Researcher: The target is a lipocalin-like domain-containing protein from a Bacteroidota bacterium.

Target sequence: MKTVRFLLMVVLAASFTSTVSAQKKVDPTGTWAYEASQAPYEYSTGDIVVAKEAKEFTVKMVLGEYEMEADKVDYEKNVLSFEIYIETETVEIELTVAKESMEGTASYSEGTIPITAKKKK

Starting nanobody, numbered sequentially like the target: QVQLQESGGGLVQAGGSLRLSCAASGTTFSILFMGWYRQAPGKERELVAGIISNGRPKYADSVKGRFTISRDNAKNTVYLQMNSLKPEDTAVYYCAVKTFVSPRRLTLYAYWGQGTQVTVSS

This is the structural model for those sequences.
């Protein structure tokens, strides 16, 4: 058990950094079936399609046969974030990505609701 | 521009059944939502049942277990099987469909049928 001092903070920070940096990296690409039960019904389920072209990720929201490409796509430290336009809203989506699932939030003018997704085969 | 053809309404005794149909035509966009609303005299129009293109249904609490919604995506047709009908189900039933109309945002536009009368006598 390590006690906090100036030199211990430097050693503890290095040790803590090493522990954090061992976190497994997850590939977010693929098709994900999402669910947002608190969203308006028509938007409550669909697919999130994540692709990688060169060094950049792209995201499409798929509802029925209709596809909408997301803006401001970012993927760092297993967190996928992007924006989509629904009606008059800009919806910010932030998902923590695991091997077979994603979970996080969709945020808009009236608040924040949960969203989950499962990887499709 | 979207045309809706409703059928299947009518008069039925309490405990009976009716099946409503609504076929949509005249759109090049895929139809996300198809469903049924109803309006009784002096009341607001309310959702009865809806179904999105992946087949996931939604029901008003008052009809759960008695009504079944389904759709045939190839025919752009929605069906409402109404069983165990009650006098309080008496209303004009409106088919509604919602489709995306913009290439740059997820915006749904609703198209409405003319309505079909359902009357349930006790």
């Amino acid at each position: 058990m390590k006690t906090v001092r100036f030199l211990l903070m430097v050693v503890l920070a290095a040790s803590f950094t090493s522990t954090v940096s061992a976190q497994k990296k997850v590939d977010p690409t693929g098709t994900w079936a999402y669910e947002a039960s608190q969203a308006p019904y028509e938007y409550s389920t669909g697919d999130i399609v994540v692709a990688k072209e060169a060094k950049e990720f792209t995201v499409k929201m798929v509802l029925g046969e209709y596809e909408m490409e997301a803006d401001k796509v970012d993927y760092e430290k297993n967190v996928l974030s992007f924006e989509i336009y629904i009606e008059t809203e800009t919806v910010e989506i932030e998902l923590t990505v695991a091997k077979e699932s994603m979970e996080g939030t969709a945020s808009y003018s009236e608040g924040t609701i949960p969203i989950t997704a499962k990887k499709k085969k | 521009q979207v045309q809706l053809q409703e059928s299947g309404g009518g008069l039925v005794q309490a405990g009976g059944s009716l099946r409503l149909s609504c076929a949509a035509s005249g759109t090049t966009f895929s139809i996300l939502f198809m469903g049924w609303y109803r309006q009784a005299p002096g009341k607001e129009r309310e959702l009865v049942a809806g179904i999105i293109s992946n087949g996931r249904p939604k029901y008003a609490d008052s009809v759960k277990g008695r009504f079944t919604i389904s759709r045939d995506n190839a025919k752009n047709t929605v069906y409402l099987q109404m069983n165990s009908l009650k006098p309080e189900d008496t209303a004009v039933y409106y088919c509604a469909v919602k489709t995306f109309v913009s290439p740059r945002r997820l915006t749904l536009y609703a198209y409405w049928g003319q309505g079909t009368q359902v009357t349930v006598s006790s």

Modeller: All the structures and outcomes here are computed predictions for the binding interface, not measurements.

Researcher: The binder's L32, in CDR1, rests against target E42 and L63, while its S102, in CDR3, has a backbone hydrogen bond to target Y66. Is L32N+S102D predicted to bind worse?

Modeller: Yes, worse, so the starting design stays the reference. D102 keeps the bond, but N32 only grazes E42 and L63. That looser fit may contribute, though the pair doesn't separate the two mutations.

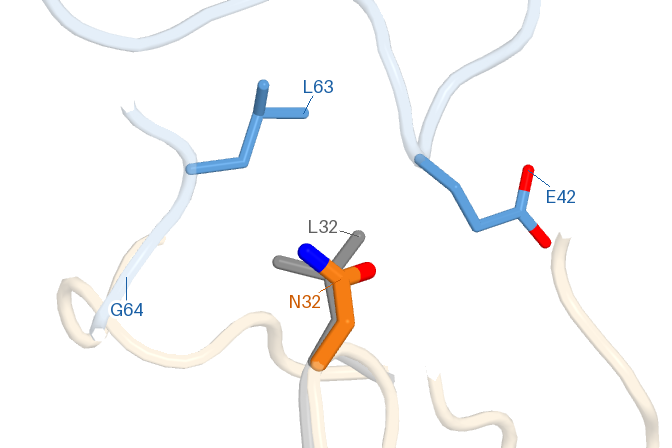
L32N beside target E42, L63 and G64, with the old side chain gray, the new one orange and target residues blue. Dashes in these pictures mark polar contacts in a single prediction; the text follows the consensus of the predictions, so the two can differ.

Researcher: L32F+K98P replaces the same leucine and a CDR3 lysine that forms a salt bridge with target E42. Does predicted affinity improve?

Modeller: No, it drops sharply, and the mutant has no reliable pose. Proline cannot form that salt bridge and may distort CDR3, while phenylalanine could crowd the interface.

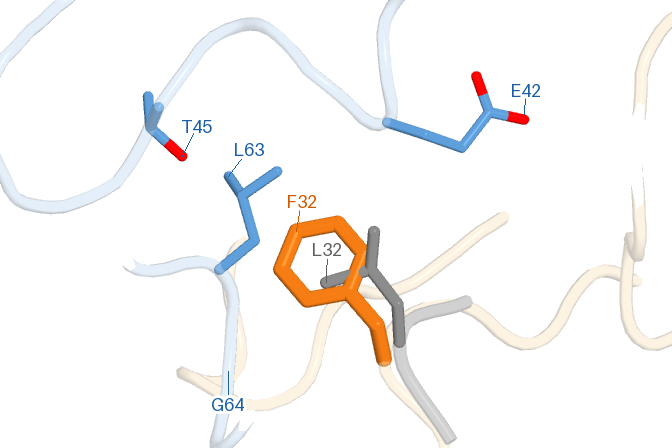
L32F, laid onto the reference pose, with target E42, T45, L63 and G64.

Researcher: Binder P103 and R104, in CDR3, just brush target Y66 and M68, with R104 also near Y85. What is the predicted effect of P103A+R104Q?

Modeller: Decline, and a large one. No dependable pose emerges. Such faint contacts don't explain it, but the rigid proline may help shape the loop.

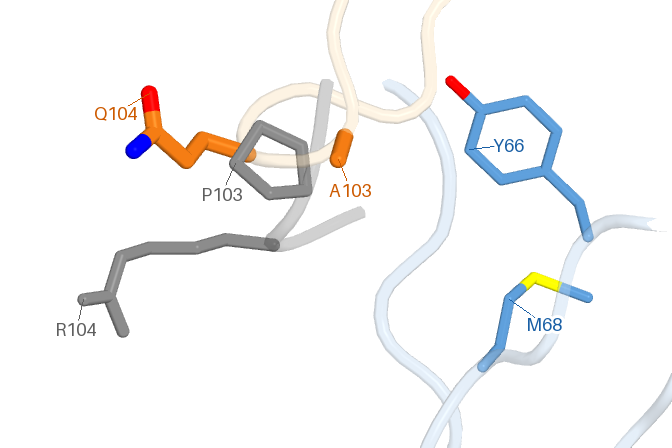
P103A+R104Q with target Y66 and M68.

Researcher: Also in CDR3, T107 lightly touches target Y43 and E87, and Y109 has no consistent contact. Does T107D+Y109A strengthen or weaken the modelled complex?

Modeller: It strengthens it and becomes the reference. D107 lies against target E87 and hydrogen-bonds to its backbone, while A109 stays clear. Binder F29 and R105 gain contacts with target Y66, and R105 with E87, though S30, I52 and F100 lose some. Aspartate plausibly anchors CDR3, but Y109A could contribute too.

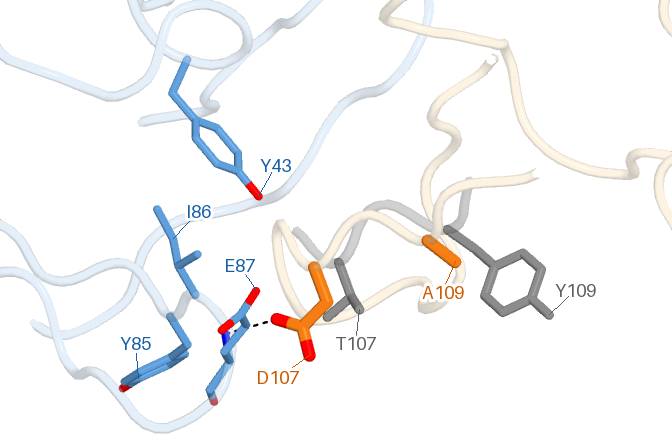
T107D+Y109A with target Y43, Y85, I86 and E87.

Researcher: Binder P57, in CDR2, hardly reaches target Y41. What's the verdict on P57T?

Modeller: Unfavourable, with much weaker predicted binding. T57 actually gains a backbone hydrogen bond to Y41, so the contacts don't account for it. Proline may hold this stretch in a useful shape.

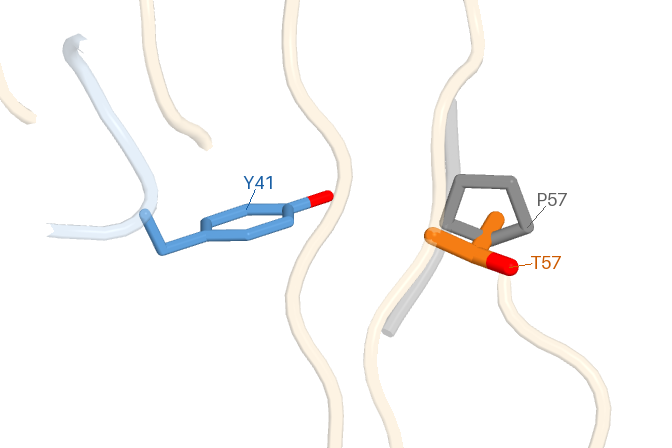
P57T with target Y41.

Researcher: D107Y replaces the binder aspartate bonded to target E87's backbone. Is it expected to bind worse?

Modeller: Yes, far worse. Y107 still leans on E87 but lacks the hydrogen bond, and binder R105 loses its bond to target Y66. Contacts regained by S30, I52 and F100 don't compensate. This spot seems to suit a compact hydrogen-bond acceptor.

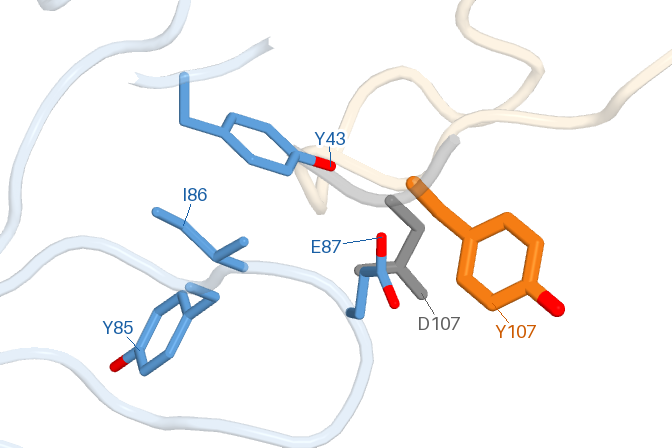
D107Y with target Y43, Y85, I86 and E87.

Researcher: Binder L108, in CDR3, sits against target E42 and Y43. Does L108M improve predicted affinity?

Modeller: No, it falls steeply. M108 touches the same residues, which leaves the loss unexplained. Perhaps branched leucine fits more snugly than flexible methionine.

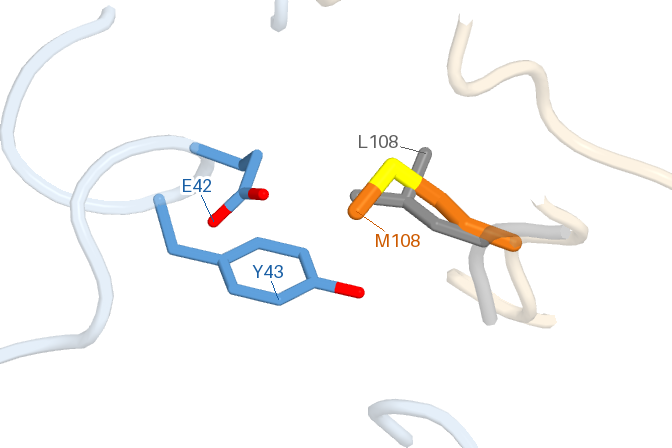
L108M with target E42 and Y43.

Researcher: In the reference, CDR2's R56 contacts target T45 and has a backbone hydrogen bond to Y41, while R104 skims target Y66, M68 and Y85. Briefly, what effect is predicted for R56L+R104Y?

Modeller: Essentially none, so the reference stays. L56 keeps the bond and rests on Y41 instead of T45, and Y104 remains peripheral. Binder G50 and I52 gain backbone bonds to Y41, and S30 meets target E65. Either both arginines are dispensable here or the effects cancel.

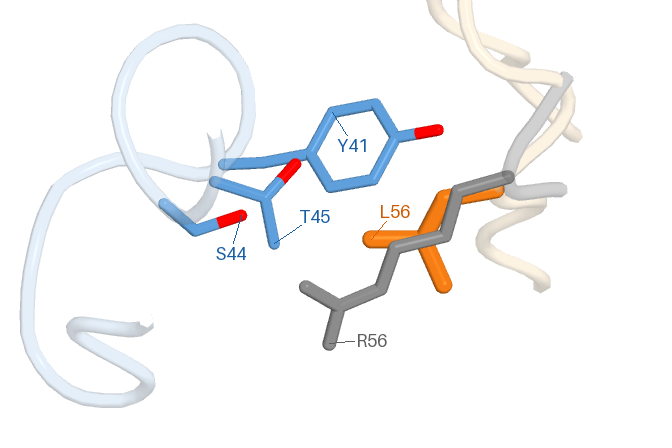
R56L with target Y41, S44 and T45.

Researcher: CDR3's L106 nestles among target L63, Y66, M68, I84 and I86, with backbone hydrogen bonds to Y43 and Y85. Does L106G strengthen or weaken the modelled complex?

Modeller: It weakens it. Glycine keeps the backbone bonds but gives up the side-chain packing, and binder R105 stops resting on target E87. Leaving that hydrophobic pocket empty is the likely cost.

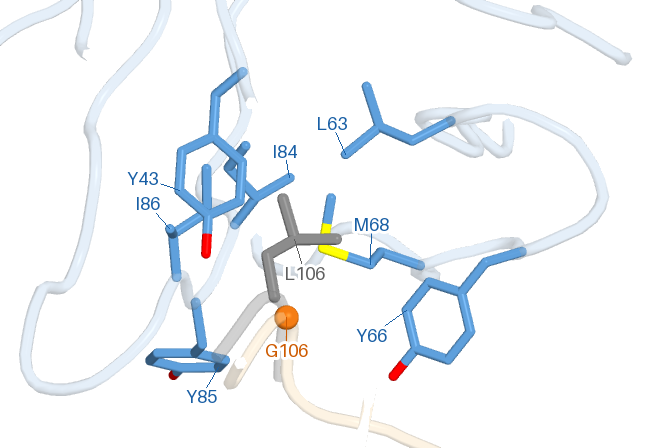
L106G with target Y43, L63, Y66, M68, I84, Y85 and I86.

Researcher: Binder S53, in CDR2, makes only glancing contact with target L63 and G64. What's the verdict on S53P?

Modeller: Favourable: predicted binding improves, and this is the new reference. P53 settles against G64, and binder G50 and I52 gain backbone bonds to target Y41. A ring probably fills the space beside that glycine better than serine does.

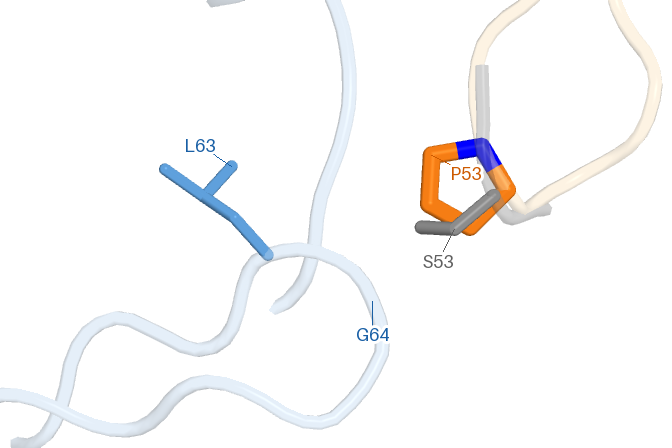
S53P with target L63 and G64.

Researcher: Binder L32 contacts target E42 and L63, and L108 contacts E42 and Y43. Is L32K+L108I predicted to bind worse?

Modeller: Yes, much worse, with no trustworthy pose. Lysine may be too long here despite the acidic E42 nearby. Isoleucine branches closer to the backbone than leucine and may also fit poorly, so either could be responsible.

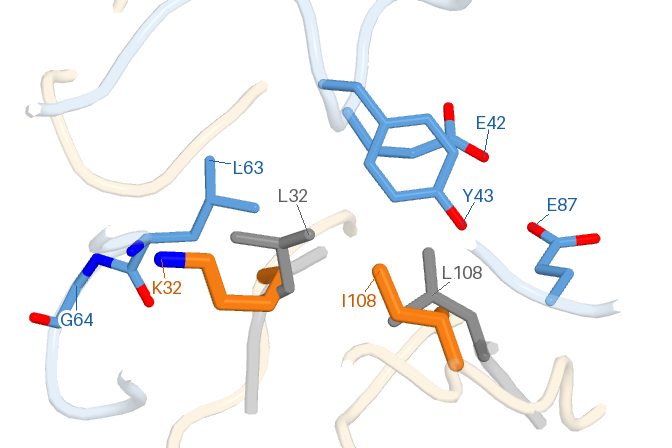
L32K+L108I with target E42, Y43, L63, G64 and E87.

Researcher: P103L+L106F changes the binder proline skirting target Y66 and M68, and the leucine in the hydrophobic pocket. Does predicted affinity improve?

Modeller: No, it drops a long way. L103 gains a backbone bond to Y66. F106 reaches target M61 and bonds to E87's backbone, but loses I84 and the bond to Y43, while binder D107 no longer lies against E87. The larger ring may reposition the loop, or the proline may be missed.

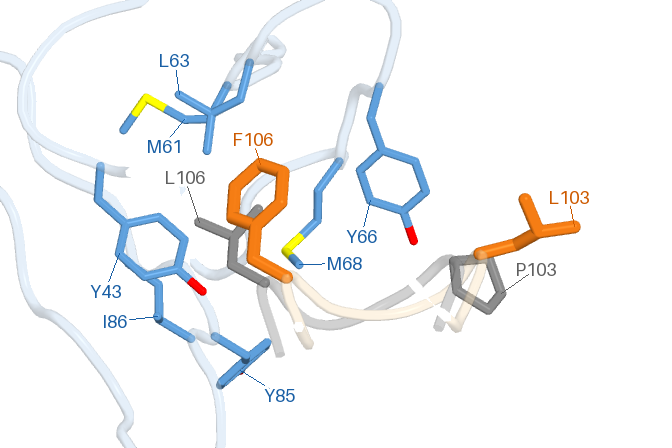
P103L+L106F with target Y43, M61, L63, Y66, M68, Y85 and I86.

Researcher: Take S102D alone, at the binder serine with a backbone bond to target Y66. Its predicted effect?

Modeller: Negligible, and the reference is unchanged. D102 keeps the bond, which presumably needs no particular side chain. That points toward L32N in the earlier pairing, although the background has since changed.

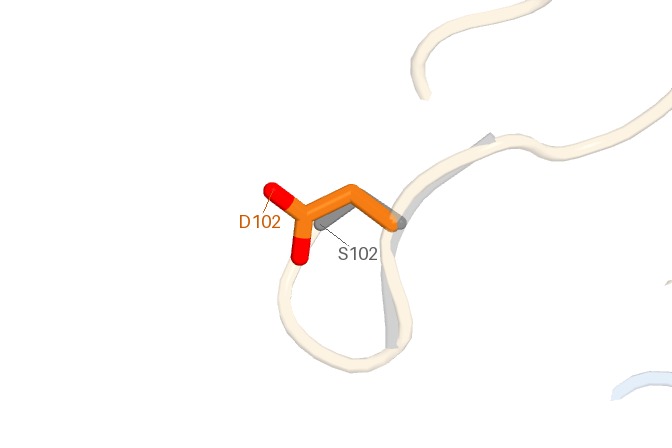
S102D, with no target residue close enough to be drawn.

Researcher: CDR1's F33 lies against target Y41 and E42, and CDR3's F100 against L63 and Y66. Does F33Y+F100A strengthen or weaken the modelled complex?

Modeller: It weakens it greatly. Y33 keeps its partners, but A100 loses L63. Binder L32 comes away from target E42, and I52 and L106 lose bonds to Y41 and Y43, despite new contacts with Y66 and E87. Removing F100's ring plausibly leaves a gap, though the added hydroxyl at 33 could also hurt.

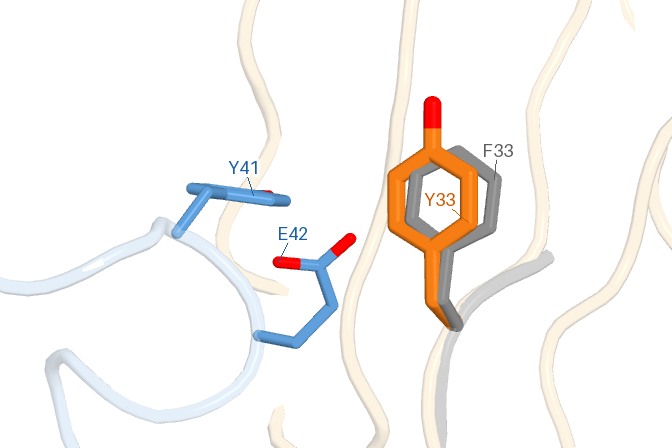
F33Y with target Y41 and E42.

Researcher: Binder R56 now forms a salt bridge with target E35, besides contacting Y41 and T45, and L106 fills the pocket. What's the verdict on R56L+L106K?

Modeller: Unfavourable, with far weaker predicted binding and a shifted pose. L56 retains only its backbone bond to Y41. K106 leaves the pocket to touch target E69 and pair with D71, while binder R105 and D107 lose contacts with E87. Since R56L was tolerated in another pairing, the likelier cause is a charge at a hydrophobic site.

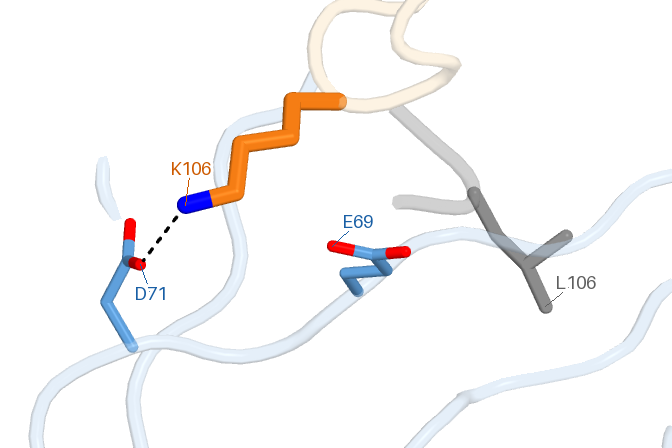
L106K with target E69 and D71, the earlier binder laid onto the new pose.

Researcher: Binder L32 rests on target E42 and L63, and P53 on G64. Is L32N+P53H expected to bind worse?

Modeller: No, better, and it becomes the reference. N32 touches E42 and hydrogen-bonds to its backbone. H53 bonds to the backbones of target T45 and G64 and lies against both, as well as L63. Binder K58 gains a bond to target Y41 as I52 loses one, and L106 loses touch with L63. Both new side chains seem to satisfy exposed backbone groups. N32 made no such bond in its earlier pairing, so it may depend on its surroundings, and neither mutation can take sole credit.

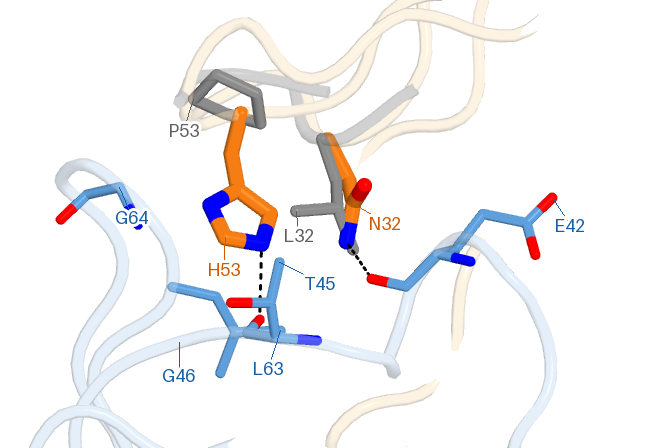
L32N+P53H with target E42, T45, G46, L63 and G64.

Researcher: Binder R104 still only brushes target Y66, M68 and Y85. Does R104F improve predicted affinity?

Modeller: No, it holds steady, and the reference stays. F104 is just as marginal, suggesting that this side chain contributes little.

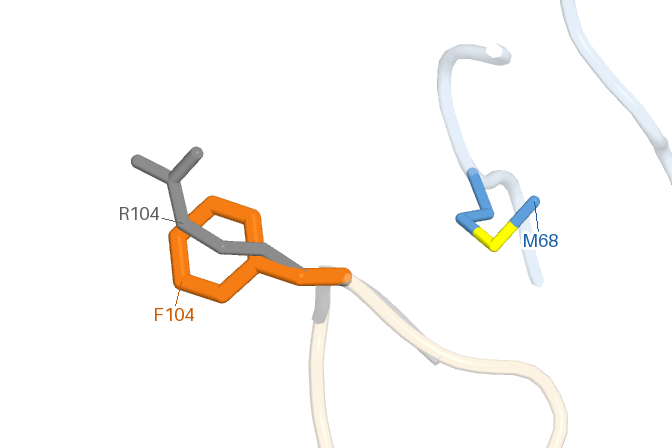
R104F with target M68.

Researcher: Which design comes out best overall?

Modeller: The one carrying L32N+S53H+T107D+Y109A. It is predicted to bind far better than the start, with a confidently modelled interface.

Final sequence: QVQLQESGGGLVQAGGSLRLSCAASGTTFSINFMGWYRQAPGKERELVAGIIHNGRPKYADSVKGRFTISRDNAKNTVYLQMNSLKPEDTAVYYCAVKTFVSPRRLDLAAYWGQGTQVTVSS

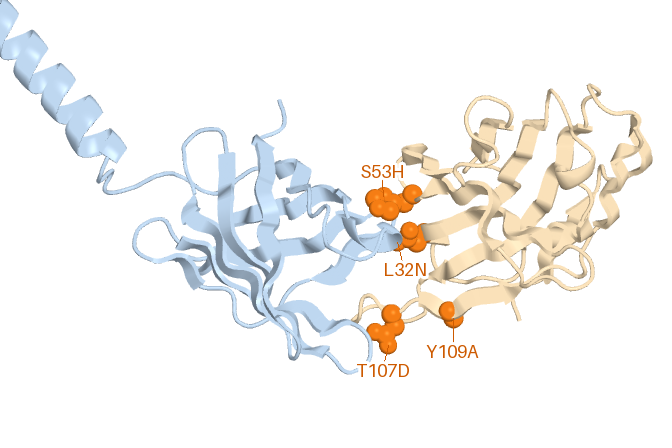
The final complex, with the target pale blue, the binder pale orange and side chains that differ from the start as orange spheres.

Researcher: What does this target want from a binder?

Modeller: The predictions favor a hydrophobic core with hydrogen bonds to the target's backbone around it. In CDR3, they prefer leucine at 106 among target Y43, Y66, M68 and I86, leucine at 108 against E42 and Y43, and aspartate at 107 for E87's backbone. A ring at 53 suits target G64, with histidine also reaching T45, accompanied by asparagine at 32 bonded to E42.

The best model also keeps binder F33 on target Y41 and E42, F100 on L63 and Y66, and K98 paired with E42, though these were only changed in double mutants. Binder 102 tolerates aspartate, and 104 tolerates aromatics.

The predictions argue against emptying or charging the pocket at binder 106, placing tyrosine at 107, or making even a conservative swap at 108. They also favor keeping binder P57 and, less certainly, P103, which hardly touch the target but may hold the loops in shape.